Interviewer: The target is the F-93 winged-helix domain-containing protein from Halobacteria: MALVDERKVQVLDYIHDNEPITGYDIASDKDNDIDYTQSYIYDVLGELEDEGMIEVADREPEGRKRVHYQLTENGRLLLEALDRIDP
The starting binder is a nanobody, numbered sequentially along its chain: QVQLQESGGGLVQAGGSLRLSCAASGSIYSNSLVGWYRQAPGKLRELVAAITSLGVTTYADSVKGRFTISRDNAKNTVYLQMNSLKAEDTAVYYCNALKIIDGESYRYWGQGTQVTVSS

In silico complex, binder last:
């Protein structure tokens, strides 16, 4: 049974404010409130995707082939239930 | 449209257990979240636990390890199992459904059920 804790809520909040966004951009933003190592961010993103909270919005066709994420409808509903976003 | 009916509230001694039920009259199978909120006298309503249509859960810190939210899709019902109850858990508990319809979210509230924990 999957659980969304505060660390995951912080990542969902950040994606909501900045979507579509890459894991690299999340891990590289020194001004965000997320206190994670770079490798930990990718682990959290993978968990959120598996849980259906975020989804791939776009893939870069060339170069580093980075993945852009956005919230799913379920991710938005969770943030709304937590009063993090308005309807 | 979704209508919600809570049941299972009552008076219980500290350390005891109760199971709340939230029966829905409309579909909560997809693009929805059901949450249990509570409100004690003189306090703001707070989220206690929520479960998405995919089974993903979240809990308030104050109830983690004591409360379990679950869903039974065949009965269109969401449950809150409350164990190790404390006096501070005394409140009216409200079921709330958030559902996306045509790209917009809507909230539906039950009437509430009283939980009273005596010491």

Designer: Every structure and change in binding here is predicted, not measured.

Interviewer: In the first trial, which way does S53H push binding?

Designer: Sharply downward, by prediction. The binder's S53, in CDR2, just grazes target N74, and histidine leaves no reliable bound structure. The ring may be too bulky there. The starting design remains the template, the best so far, on which mutations are made.

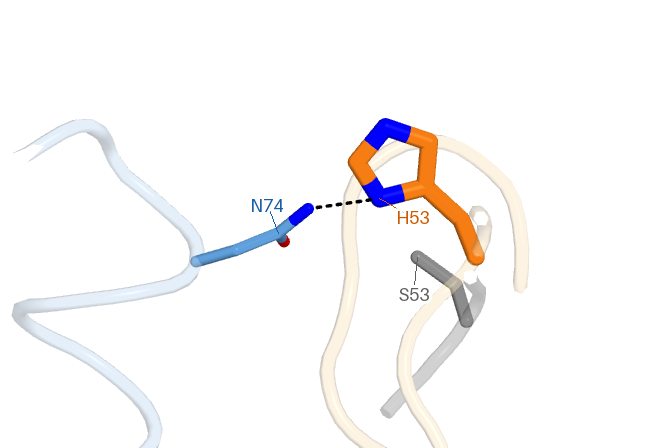
S53H near target N74, with the old side chain gray, the new one orange and target residues blue. In every panel, a dashed line is a polar contact in that particular model; the discussion ignores those that don't recur across predictions.

Interviewer: Should N31K+T52Y+G55W+V56W be avoided?

Designer: Yes, predicted binding plunges. The binder's N31, in CDR1, hydrogen-bonds to target E73, and V56 rests against target V4, E51 and M53. With three new aromatics in CDR2, no convincing complex forms. Crowding is plausible, but no single mutation can be blamed.

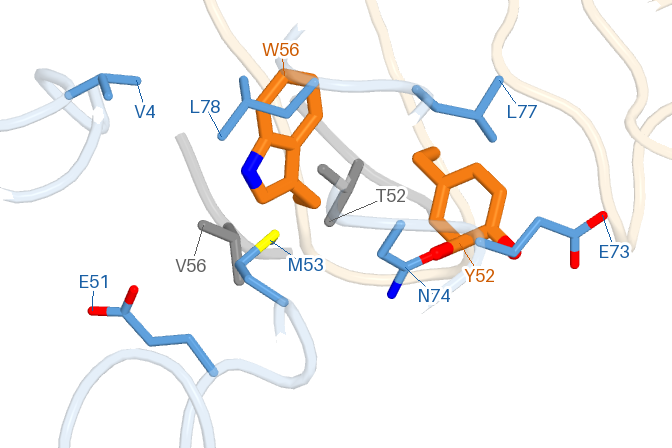
V56W and T52Y among target V4, E51, M53 and N74.

Interviewer: Tell me if G55Y+L98F+I100L+S105R compromises binding.

Designer: Severely, in the model. In CDR3, L98 contacts target E80 and A81, I100 contacts E73 and L77, and S105 hydrogen-bonds to E80. Arginine might seem a good partner for that glutamate, but the combination has no dependable placement.

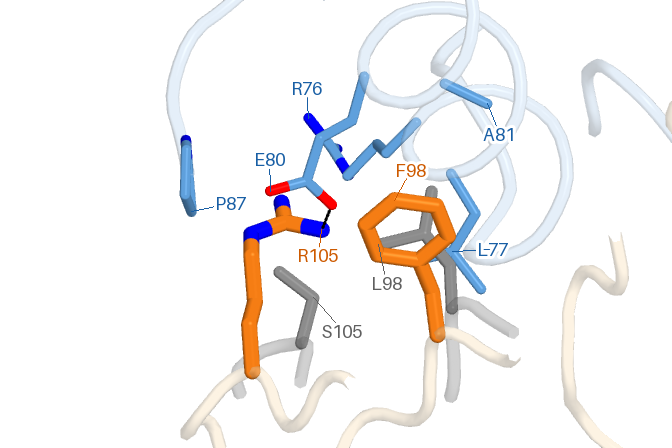
L98F and S105R near target L77, E80 and A81.

Interviewer: Is I100M worth synthesizing for tighter binding?

Designer: Likely so: predicted binding improves, and this becomes the template. Methionine lies against target E73 and L77, just as isoleucine does. Its flexible, unbranched chain may fit that helix surface more closely.

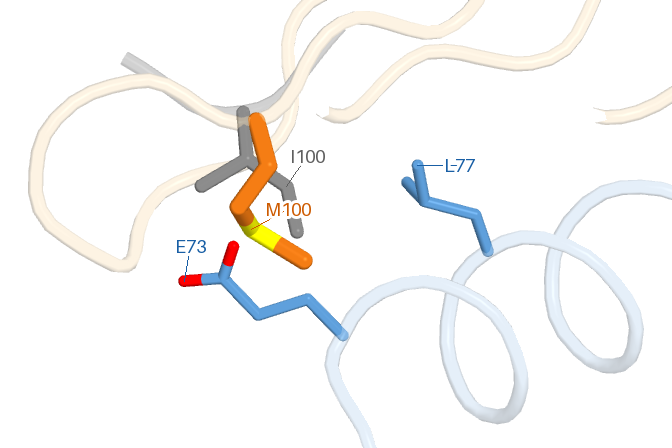
I100M beside target E73 and L77.

Interviewer: Is V56Y+R107S a better binder than the template?

Designer: No, it is predicted to be far poorer. Tyrosine keeps target E51 and M53 but loses V4, while serine in CDR3 gives up arginine's hydrogen bond to the backbone of target E80. Either change could be responsible.

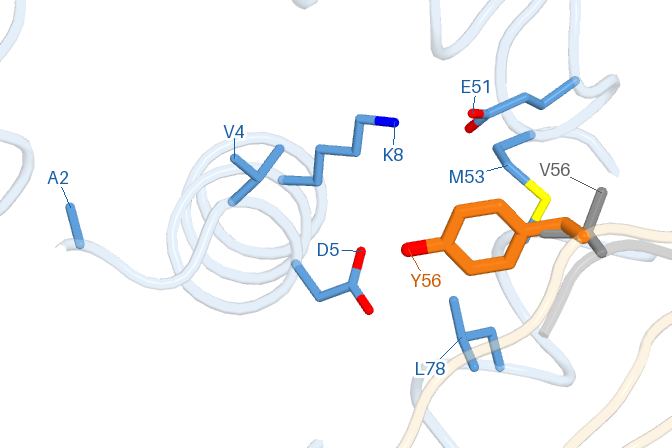
V56Y near target V4, E51 and M53.

Interviewer: In which direction does T58V move binding?

Designer: Predicted binding stays about level, so the template keeps T58. This CDR2 threonine hydrogen-bonds to the backbone of target V4 and touches V4 and L78. Valine, similar in shape but lacking the hydroxyl, touches L78 and L82 instead. New hydrophobic contact may offset the lost bond.

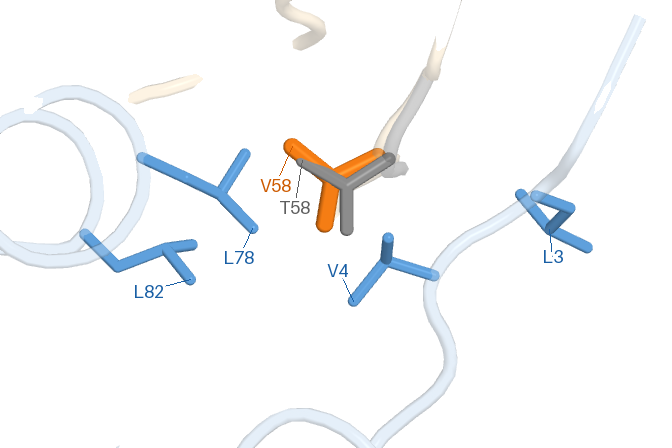
T58V among target V4, L78 and L82.

Interviewer: Should I steer clear of T52N+V56F+L98Q+S105M?

Designer: Yes, modelled binding falls steeply, and no credible complex emerges. The set puts a ring where V56 meets target V4, E51 and M53, makes position 98 polar, and removes the hydroxyl that bonds to target E80. Their effects cannot be separated.

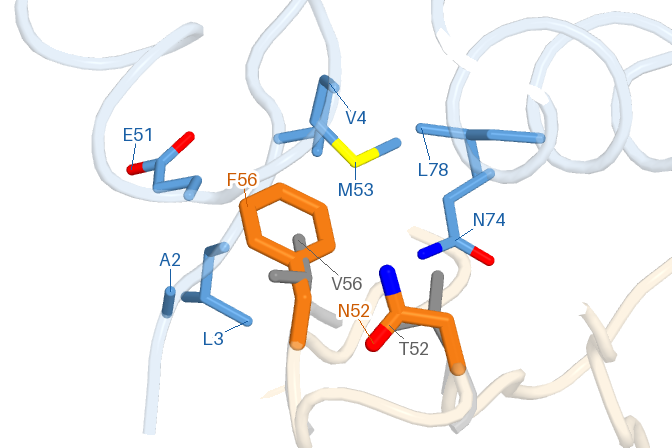
V56F and T52N near target V4, E51, M53 and N74.

Interviewer: Does N31G+T57V compromise binding?

Designer: No, it strengthens predicted binding, and both mutations join the template. Glycine gives up the hydrogen bond to target E73 and only brushes L77. In CDR2, V57 loses threonine's extra bond to the backbone of target A2, but keeps the main-chain pairing with A2 and V4 and adds L3 to its contact with M1. That hydrophobic fit may help, though neither mutation is tried alone.

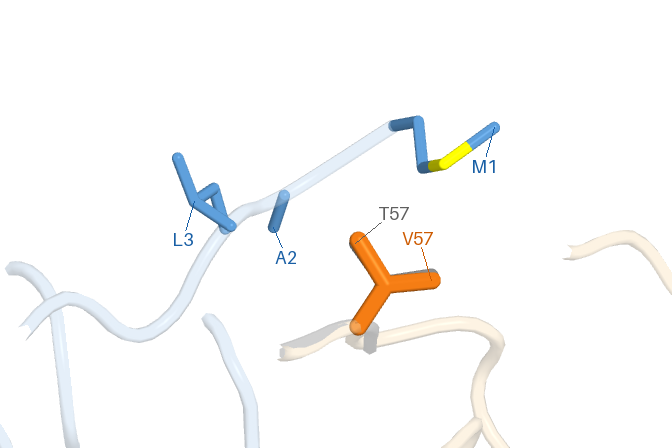
T57V alongside target M1, A2 and L3.

Interviewer: Is L98F worth making?

Designer: No, it is expected to bind far worse. Leucine sits against target L77, E80 and A81, whereas phenylalanine gives no trustworthy structure. As the sole mutation, it suggests that a rigid ring fits poorly against this helix.

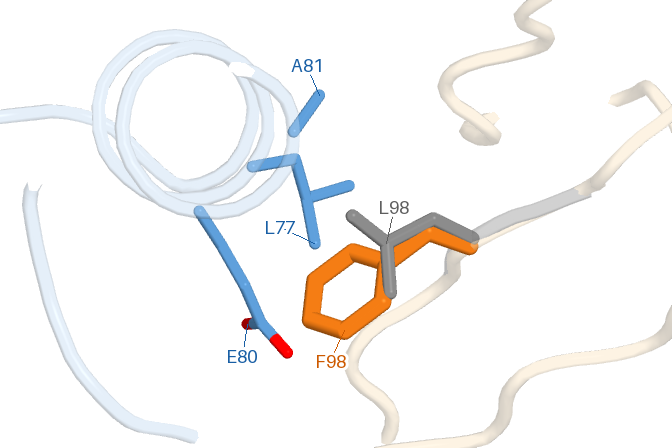
L98F laid onto the template's pose, with target L77, E80 and A81.

Interviewer: Does L33N+V57T+L98R+M100I outperform the template?

Designer: No, it is far poorer in the prediction, with no settled binding position. It reverses two adopted mutations, adds a charge at 98, and makes CDR1's L33 polar where it meets target L77, L78 and A81. Losing that hydrophobic contact could matter, but is not isolated.

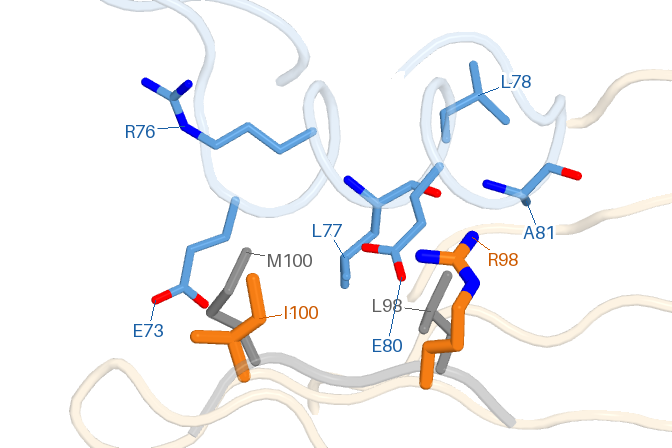
L98R and M100I laid onto the template's pose, near target E73, L77, E80 and A81.

Interviewer: Which way does Y106V shift binding?

Designer: Hardly at all, by prediction. Neither side chain makes lasting contact with the target from this CDR3 position, which probably explains the tolerance. Y106 stays.

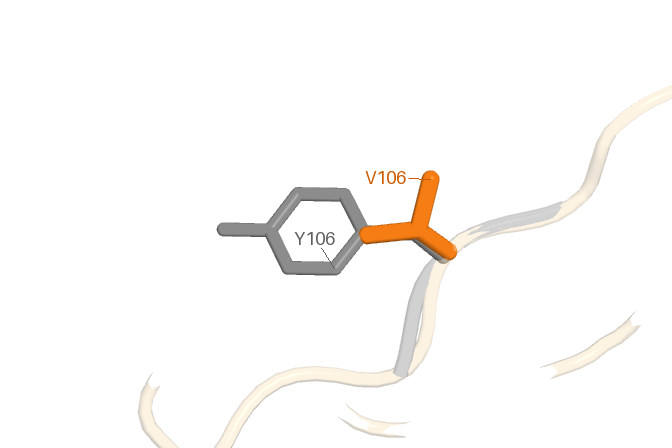
Y106V, with no target residue close enough to draw.

Interviewer: Should I28V be avoided?

Designer: Not necessarily; it is computed to be neutral. Isoleucine and valine at this CDR1 position both lack steady target contact, so trimming a carbon changes little. The template keeps I28.

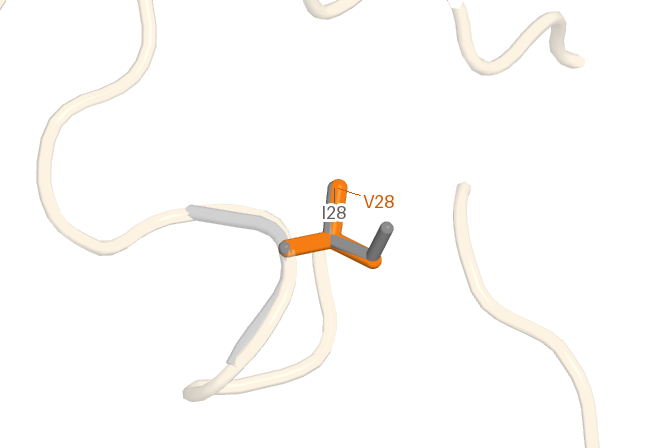
I28V, with no target residue near enough to show.

Interviewer: Tell me whether L54Y+L98P+S105H+R107T harms binding.

Designer: Yes, predicted binding suffers badly, and the complex becomes uncertain. The binder's L54 only skims target E51, G52 and N74, but L98, S105 and R107 all engage target E80. Those three change together, and proline may also distort CDR3.

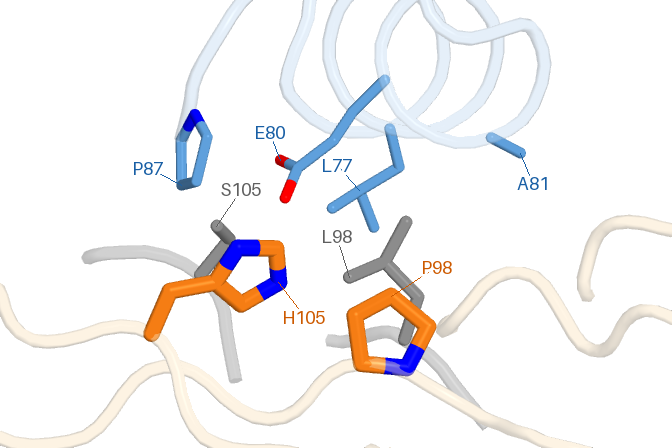
S105H and L98P laid onto the template's pose, near target L77, E80 and A81.

Interviewer: Would L33F+T58A+L98V+S105V be worth synthesizing?

Designer: No, it is modelled as far weaker, without a reliable structure. It reshapes both binder leucines touching target L77 and A81, and removes the hydroxyls that bond to target V4 and E80. Hydrophobicity alone seems insufficient without the matching shape.

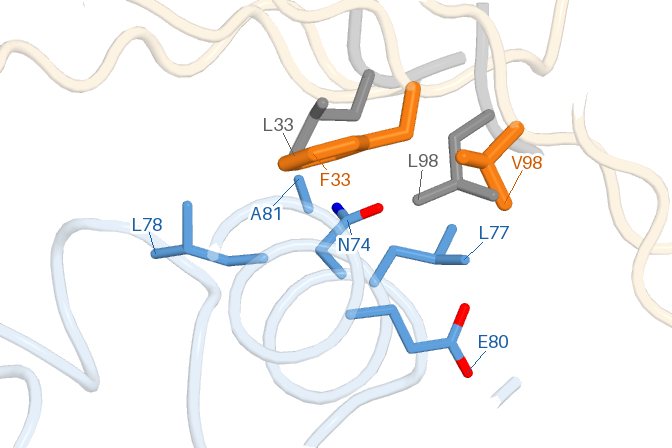
L33F and L98V near target L77, L78, E80 and A81.

Interviewer: Is S53Y+L98F better than the template?

Designer: No, predicted binding is far poorer, and no convincing complex appears. The binder's S53 hydrogen-bonds to target N74 in this template, and tyrosine may not fit there. But L98F is already damaging alone, so this says little about S53Y.

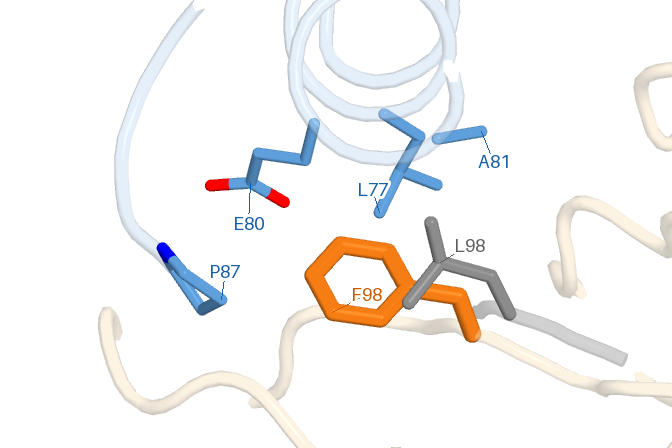
L98F near target L77, E80, A81 and P87.

Interviewer: Where does G31R take binding?

Designer: Nowhere much, in the prediction, so G31 stays. Glycine only brushes target L77, while arginine forms a salt bridge with target E73. The cost of desolvating the charges and ordering a long side chain may cancel the attraction.

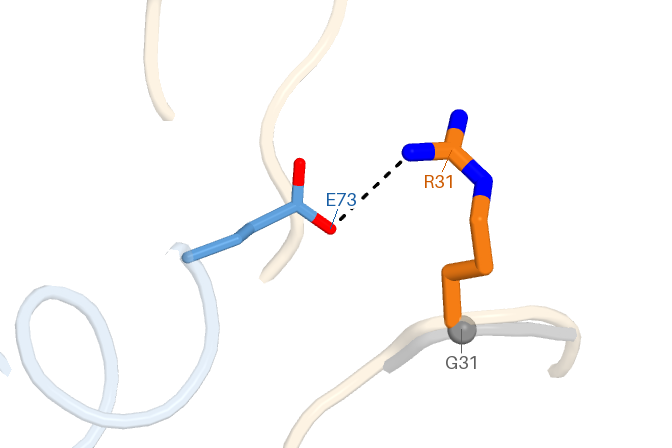
G31R beside target E73.

Interviewer: Is Y29F+G55D+L98R+D102N one to avoid?

Designer: No, it boosts predicted binding and becomes the template. The contacts do not explain why. Binder positions 29 and 102 have no steady target contact before or after, and 55 still just grazes target M1 and A2. R98 keeps only A81 of leucine's partners. The binder's L33 also loses target A81, and R107 loses its bond to E80's backbone. Extra positive charge in CDR3 may suit this acidic target, but no mutation earns individual credit.

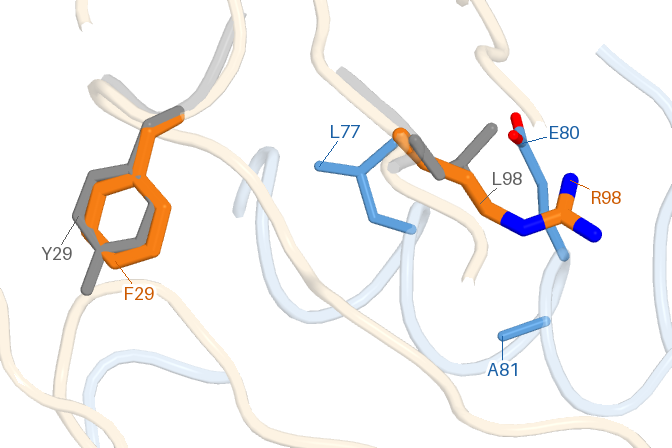
L98R and Y29F, with target L77, E80 and A81.

Interviewer: Does A50T+R98L+M100G+S105A compromise binding?

Designer: Yes, heavily, by prediction, leaving no dependable complex. Glycine removes the side chain covering target E73 and L77, and alanine cannot make S105's hydrogen bond to target E80. Threonine adds bulk near target L78. Leucine at 98 serves earlier templates, so I suspect the other mutations more.

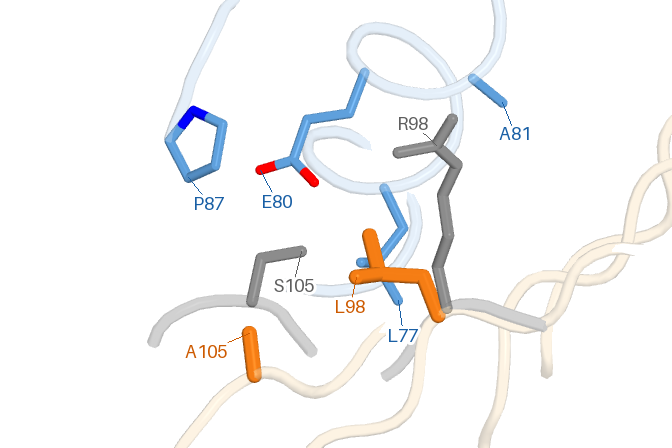
S105A and R98L laid onto the template's pose, near target L77, E80, A81 and P87.

Interviewer: Is L33R worth making for tighter binding?

Designer: No, it is predicted to bind far worse, with no credible placement. The binder's L33 rests on target L77 and L78, and arginine probably forces a charge into that hydrophobic patch.

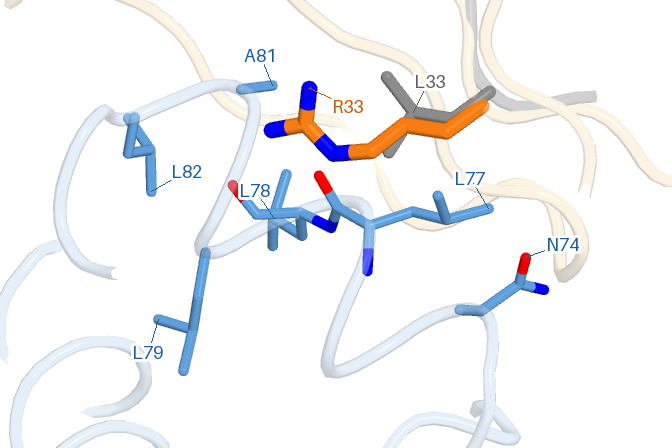
L33R laid onto the template's pose, near target L77, L78 and A81.

Interviewer: Which design comes out best overall?

Designer: The one carrying Y29F+N31G+G55D+T57V+L98R+I100M+D102N. It has a confidently modelled interface and is predicted to bind far better than the start: QVQLQESGGGLVQAGGSLRLSCAASGSIFSGSLVGWYRQAPGKLRELVAAITSLDVVTYADSVKGRFTISRDNAKNTVYLQMNSLKAEDTAVYYCNARKMINGESYRYWGQGTQVTVSS

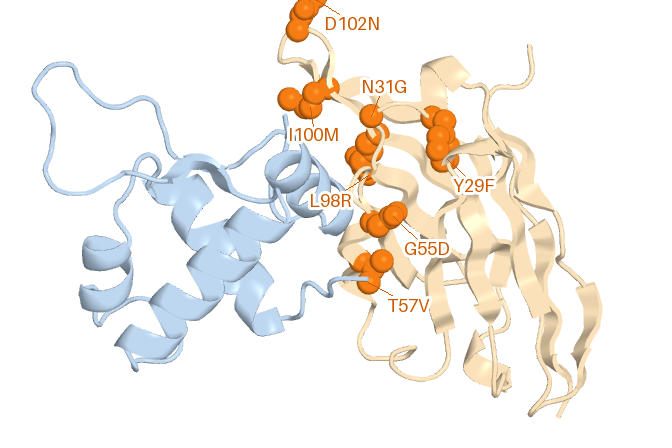
The final complex, with the target pale blue, the binder pale orange and side chains that differ from the start as orange spheres.

Interviewer: What does this target want from a binder?

Designer: The predictions favor hydrophobic cover for two regions. At the target's N-terminus, binder V57 pairs its backbone with A2 and V4 and touches M1 and L3, flanked by compact V56 and by Y59. Threonine or valine serves at 58. On the target helix running through E73 to L82, they favor binder L33 against L77 and L78, flexible M100 against E73 and L77, and framework L47 against A81 and L82. Position 98 takes leucine or, alongside its companion mutations, arginine.

The best design also has hydrogen bonds from binder S53 to target N74, S105 to E80, and framework Y37 to A81's backbone. Binder positions 28 and 106 tolerate valine, and a salt bridge from 31 brings no predicted gain.

The clearest things to avoid are histidine at 53, phenylalanine at 98 and arginine at 33. Aromatics at 56 and replacements for S105 also fare badly in the predictions, though only ever in combination with other mutations.